User: The target is an anti-sigma factor antagonist from Selenomonadaceae.

Target sequence: MEKLQISTNEMNGWHILSLSGSLDRMTSEETGKRGEELQQDIEKIAMDLSGLEYISSAGIRVLLKLAKKAKADGKKYAICGATGFVKEVLEDANMDVLVDMFDSTDQLS

Starting minibinder: MSLRERIKRAYIREVREAVREGRKEEAMNELERALEEYDEGPPISEEEAERMLRRGSPSDLATAFVHMRPPP

Predicted complex (target, then binder):
């Protein structure tokens, strides 16, 4: 069974959902729910993927769903910290064209 | 060049065009739908993917791309 840890933090007006482990079919529903809850009272949300070792098609769908919700509500959305395999998967899917992506949360302003 | 690579190039071109034309949300919708269909629907054949490439619509290209180069 794949495991995922989800935590939240604030930085420079951004509310950050940090993911560690695997974002896949088994963990995507909880991730989506936590991301939607985080967005309710904020204007800027980021997904911190620096601890993510794996992402599947279901995981990409969650990232897209959250991005679309933020856009619909007039909020800013970013993906941060993807490296290695996860970064390659996201870039293959053109996520870097569709969503603001940064190398780390330090680049959020 | 392989069918997969031809589809990838066509899809990338379509997404970039959509962004230039202010249709970024449409491109996100098509990718999300294609991923959902891949996860939950039947596979497509190479013959079907080639027909999708020839038609070249945003929907066809996203579907063909995901099925011929599936994410993990």

All structures and outcomes here are computed predictions, untested by experiment.

What's the likely effect of M28Q?

Reply: Likely no real change in binding. M28, in the binder's second helix, lies against the target's L64, K68 and L98. Glutamine gives up K68 but keeps both leucines and hydrogen-bonds to the L98 backbone, perhaps an even trade. The starting design remains the current lead.

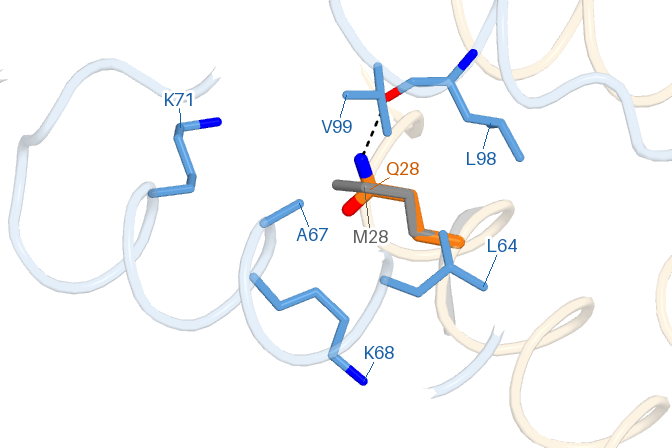
M28Q near target L64, K68 and L98, with the old side chain gray, the new one orange and target residues blue. Dashes in these pictures mark polar contacts in a single prediction; the text follows the consensus of the predictions, so the two can differ.

User: Could you estimate whether L31M/E32D strengthens, weakens or preserves binding?

Reply: Weakens it greatly, by this estimate. Both positions are in helix 2. Methionine meets target L64 and A93, as leucine does. Aspartate keeps glutamate's salt bridge to target K68 and turns a packing contact with R61 into another. Elsewhere, binder R69 and P71 lose contacts. None of this clearly explains so large a drop, and neither edit can be blamed alone.

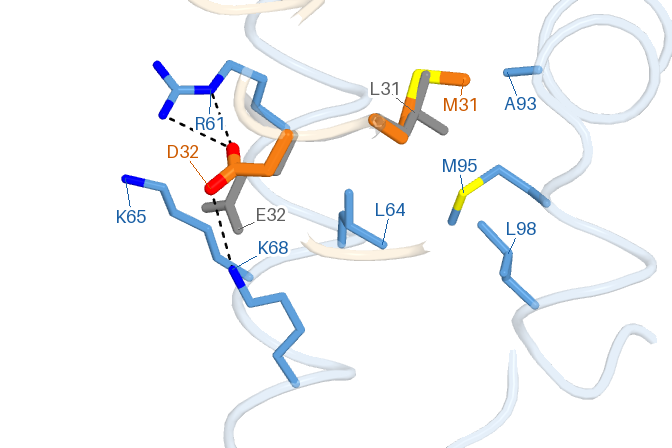
L31M/E32D with target R61, L64, K68 and A93.

User: Does M28W/P72Y disrupt the binder's association with the target?

Reply: Yes, predicted association is severely disrupted. Tryptophan retains methionine's partners and also reaches target A67 and K71. At the binder's tip, tyrosine keeps target F85 and V89 and adds I60, but loses Y54 and a backbone hydrogen bond with S57. The added bulk may fit poorly, though the two edits cannot be separated.

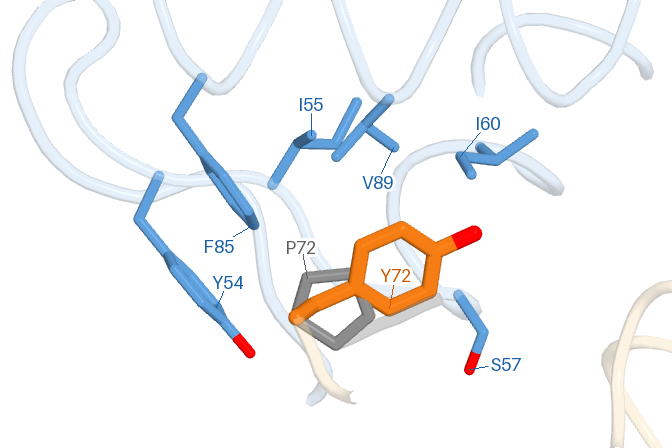
P72Y with target Y54, S57, I60, F85 and V89.

User: Categorise the prediction for P72S: affinity-enhancing, affinity-reducing or affinity-neutral.

Reply: Affinity-neutral, as modelled. Proline rests on target Y54, F85 and V89 and makes the backbone bond with S57, whereas serine only grazes Y54 and F85. The terminal proline therefore seems dispensable, and its removal alone probably doesn't explain the previous variant.

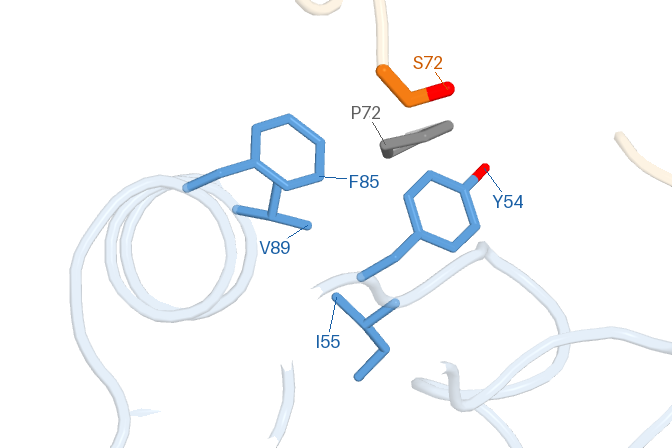
P72S with target Y54, I55, F85 and V89.

User: Does K8H/L35H do anything to binding at all?

Reply: Yes, it is predicted to weaken it. In helix 1, H8 replaces lysine's salt bridge to target D92 with a hydrogen bond to that residue's backbone. In helix 2, H35 keeps leucine's contacts with target S57, I60 and R61 and adds hydrogen bonding to S57. A polar ring may suit the greasy I60 less well than leucine does, but this variant doesn't isolate that edit.

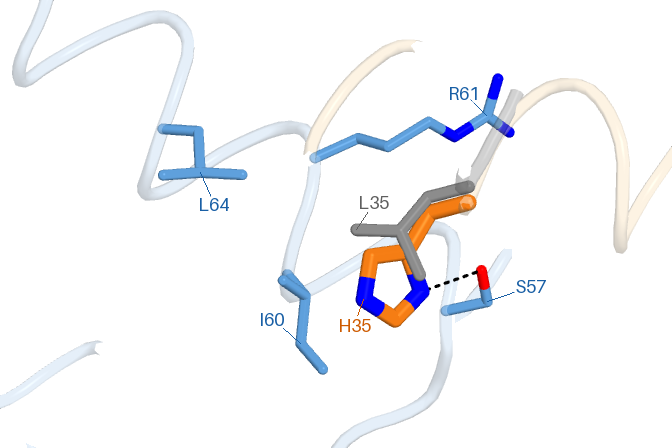
L35H with target S57, I60, R61 and L64.

User: What's the likely effect of I12R?

Reply: Likely a gain in binding. Isoleucine, in helix 1, hardly reaches target N94. Arginine lies along N94, hydrogen-bonds to it and forms a salt bridge with target D96. A long, positive side chain plausibly suits this polar, acidic patch better than a short hydrophobic one. The I12R variant becomes the current lead.

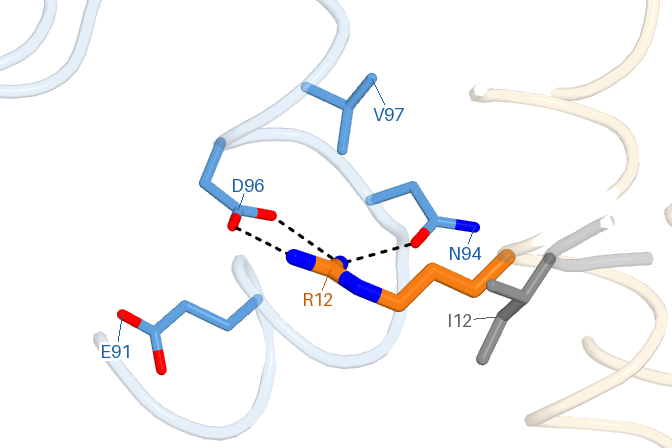
I12R with target E91, N94, D96 and V97.

User: By your best estimate, does adding Y11F strengthen, weaken or preserve binding?

Reply: Preserves it, by this estimate. This helix 1 ring sits against target N94 either way, and phenylalanine also touches A93. The tyrosine hydroxyl appears to contribute little. The current lead keeps Y11.

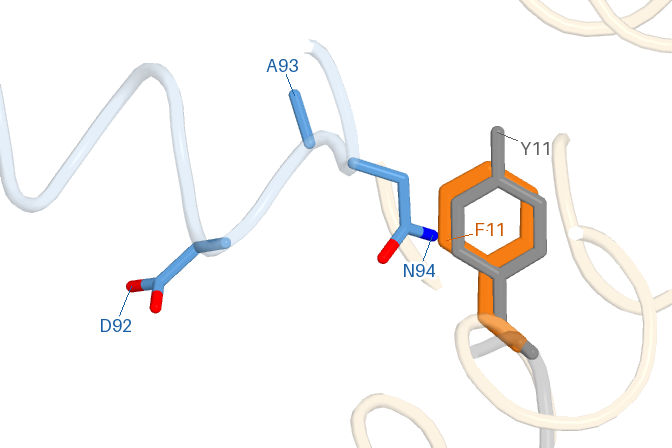
Y11F with target D92, A93 and N94.

User: Does K8R disrupt association?

Reply: No, predicted association is unaffected. Lysine contacts target D92 and forms a salt bridge with it, while arginine only brushes it despite having the same charge. That suggests the bridge is worth little, although contacts regained by the binder's tail could compensate. The edit is not kept.

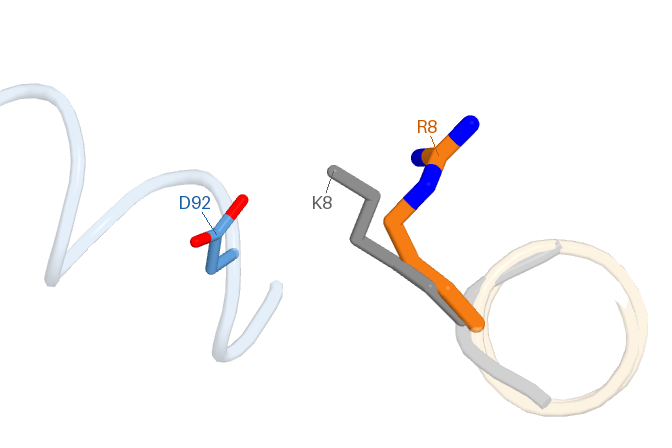
K8R with target D92.

User: Would you predict K8G to be affinity-enhancing, affinity-reducing or affinity-neutral?

Reply: Affinity-enhancing, in the prediction. Glycine loses the salt bridge to target D92 and has no lasting contact of its own. In the binder's tail, P71 regains target S57 and I60, and P72 bonds to the S57 backbone. The same tail contacts appear with K8R to no benefit, so they don't explain the gain. The current lead is now K8G/I12R.

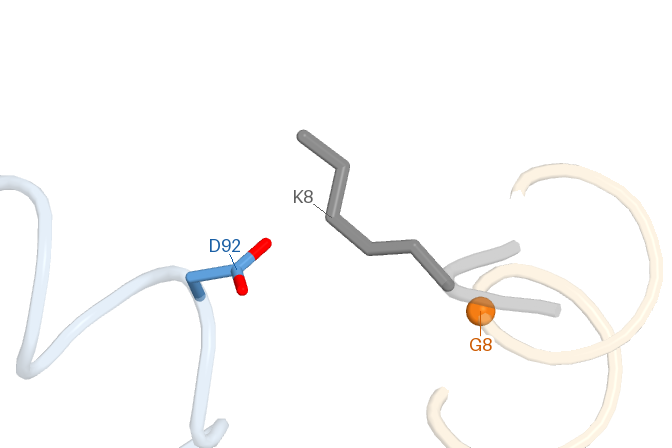
K8G with target D92.

User: Does D39E do anything to binding at all?

Reply: Not really, it's predicted to be neutral. In helix 2, aspartate hydrogen-bonds to target S57 and pairs with the charge of R61. The longer glutamate does both, leans on S57 and hydrogen-bonds to the target's A58 backbone, without evident benefit. D39 stays.

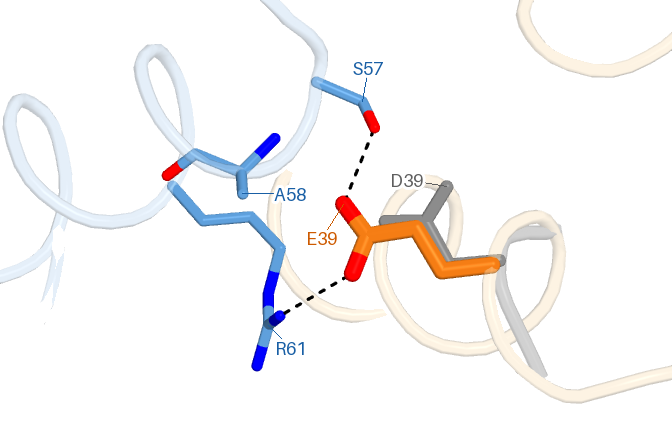
D39E with target S57, A58 and R61.

User: What's the likely effect of Y11T?

Reply: Likely no real change. Tyrosine rests against target N94, which the smaller threonine scarcely reaches. Together with Y11F, this suggests that neither the phenolic hydroxyl nor the ring is essential. The current lead is unchanged.

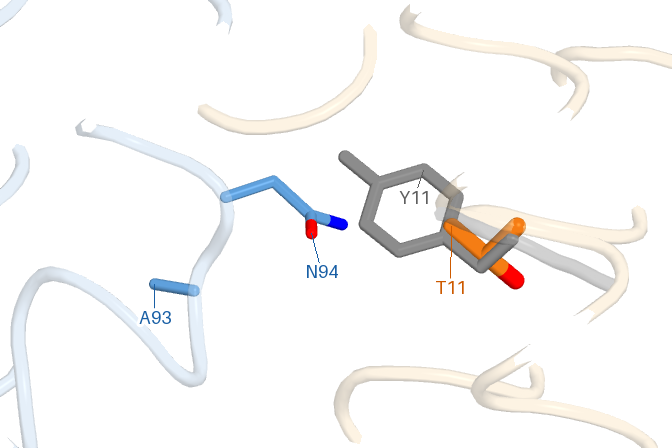
Y11T with target A93 and N94.

User: What's your best estimate for E36R: is binding strengthened, weakened or preserved?

Reply: Preserved, by this estimate. E36, in helix 2, touches target R61 without forming a salt bridge. Arginine keeps that contact but brings two positive charges close together. Flexible side chains and surrounding water may soften the repulsion. The edit is not carried forward.

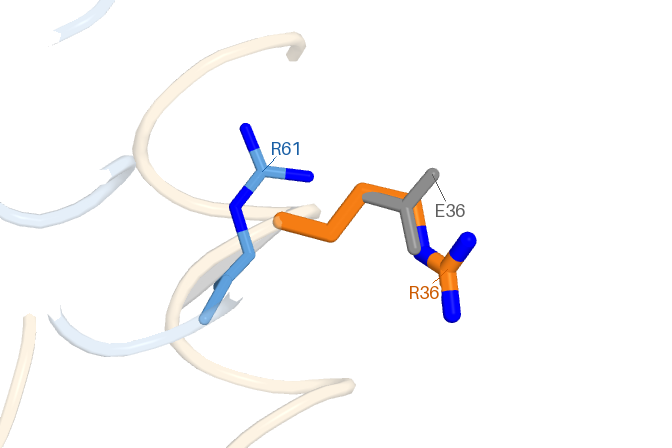
E36R with target R61.

User: Does D39L disrupt association?

Reply: No, association is expected to be about the same. Leucine loses aspartate's hydrogen bond to target S57 and salt bridge to R61, and instead nestles against S57, A58 and R61. Packing may substitute for the polar bonds, or this position may simply matter little, since glutamate is tolerated too. The current lead retains D39.

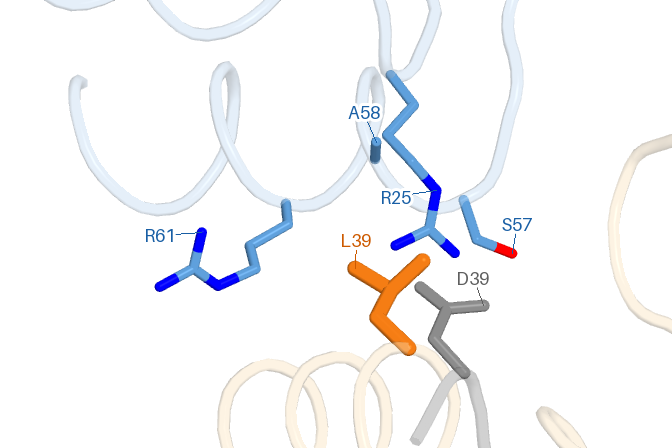
D39L with target R25, S57, A58 and R61.

User: Categorise the prediction for L31R: affinity-enhancing, affinity-reducing or affinity-neutral.

Reply: Strongly affinity-reducing, as modelled. Binder L31 sits against target L64. Arginine keeps that contact, touches target A93 and hydrogen-bonds to its backbone, while binder L35 loses target S57. The likely cost is burying a charge in hydrophobic surroundings, which a hydrogen bond seldom repays. L31M/E32D is also consistent with a preference for leucine here, though it cannot establish one.

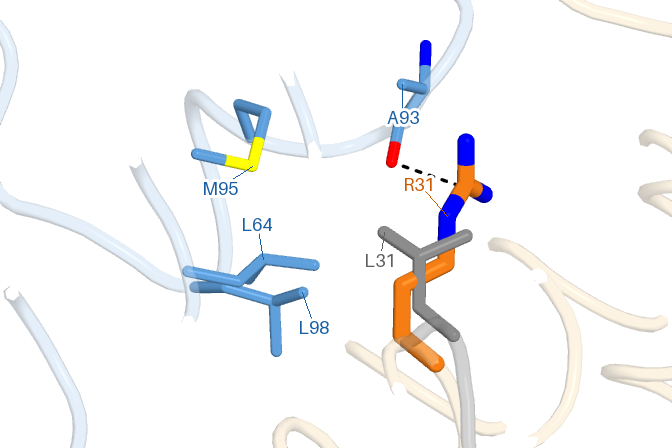
L31R with target L64, A93, M95 and L98.

User: Does F65L do anything to binding at all?

Reply: Yes, it weakens predicted binding. F65, in the binder's fourth helix, presses against target D92 and A93, and the smaller leucine only skims them. The binder's tail also loses contacts with target S57 and I60. Removing the ring plausibly leaves this patch underfilled. K8G/I12R remains the current lead.

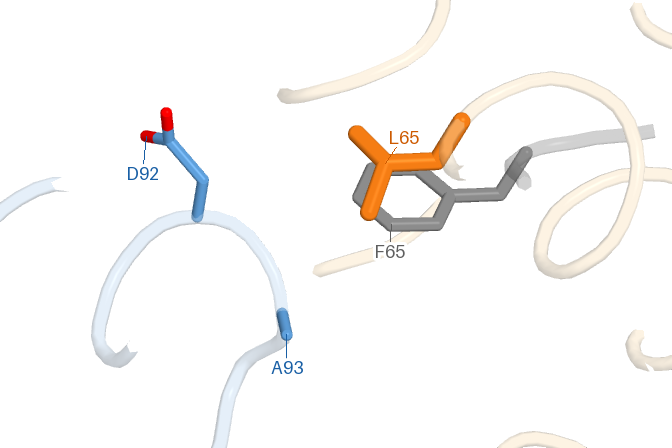
F65L with target D92 and A93.

User: What's the likely effect of R69N?

Reply: Likely no real change. Arginine, in helix 4, forms a salt bridge with target D92, whereas asparagine makes no persistent contact. As at binder position 8, pairing a charge with D92 seems unnecessary. The current lead keeps R69.

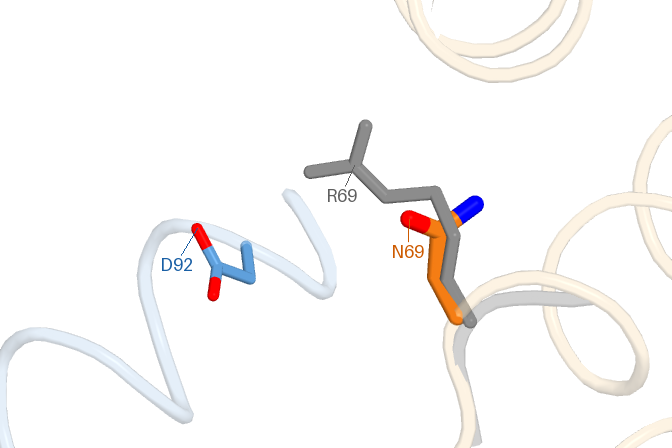
R69N with target D92.

User: Could you estimate whether F65L/P70I strengthens, weakens or preserves binding?

Reply: Strengthens, by this estimate. L65 again only skims target D92 and A93. In the binder's tail loop, P70 has no stable contact, but isoleucine settles against target S57, I60 and A93, taking over S57 and I60 packing from binder P71. Since F65L alone is unfavorable, the gain points to P70I, probably through hydrophobic packing. Whether it needs the room left by F65L is unknown. Both edits join the current lead.

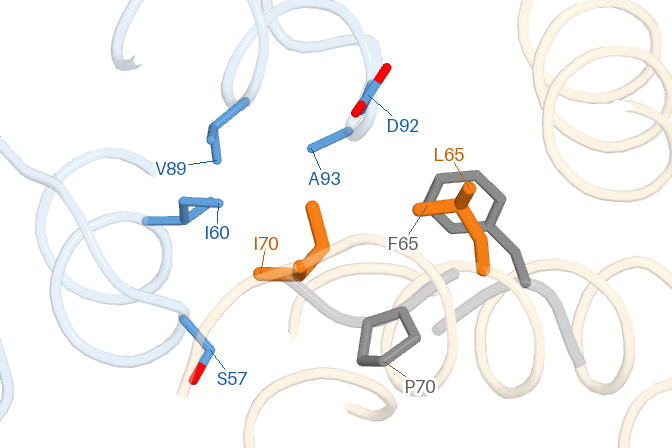
F65L/P70I with target S57, I60, V89, D92 and A93.

User: Which design ranks best overall, and what does this target want from a binder?

Reply: K8G/I12R/F65L/P70I ranks best. It is predicted to bind far better than the start, with a confidently modelled interface.

Its sequence: MSLRERIGRAYRREVREAVREGRKEEAMNELERALEEYDEGPPISEEEAERMLRRGSPSDLATALVHMRIPP

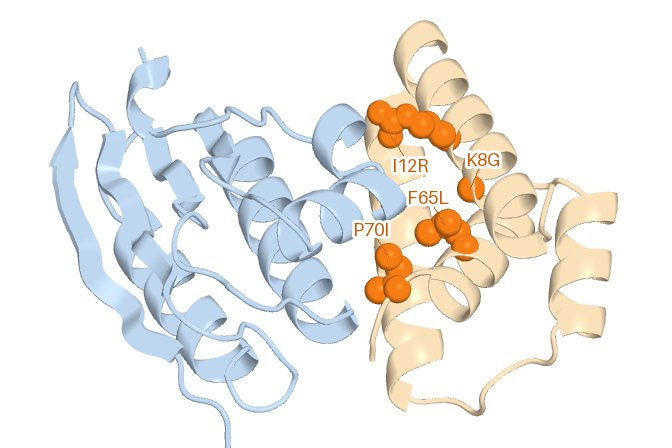
The whole final complex, with the target pale blue, the binder pale orange and side chains that differ from the start as orange spheres.

The predictions favor hydrophobic side chains over the target's I60, L64, A93 and L98, supplied by binder M28, L31, L35 and I70. The evidence is clearest for leucine at 31 and for isoleucine at 70 alongside L65, while 28 also accepts glutamine. Binder V15 adds packing on target V97 and L98, and binder P71 now covers target Y54, F85 and V89, though no variant tests either position.

At the polar edge, the predictions favor arginine at binder position 12, reaching target N94, D96 and the E91 backbone. Salt bridges to target D92 look dispensable, and glycine fares best among the residues tried at binder position 8. Binder positions 11, 36, 39 and 69 tolerate quite different side chains, and 72 accepts serine.

The predictions argue against arginine at binder position 31 and against shrinking F65 to leucine without I70. They also disfavor L31M/E32D, M28W/P72Y and K8H/L35H as pairs, even though each makes new contacts with the target.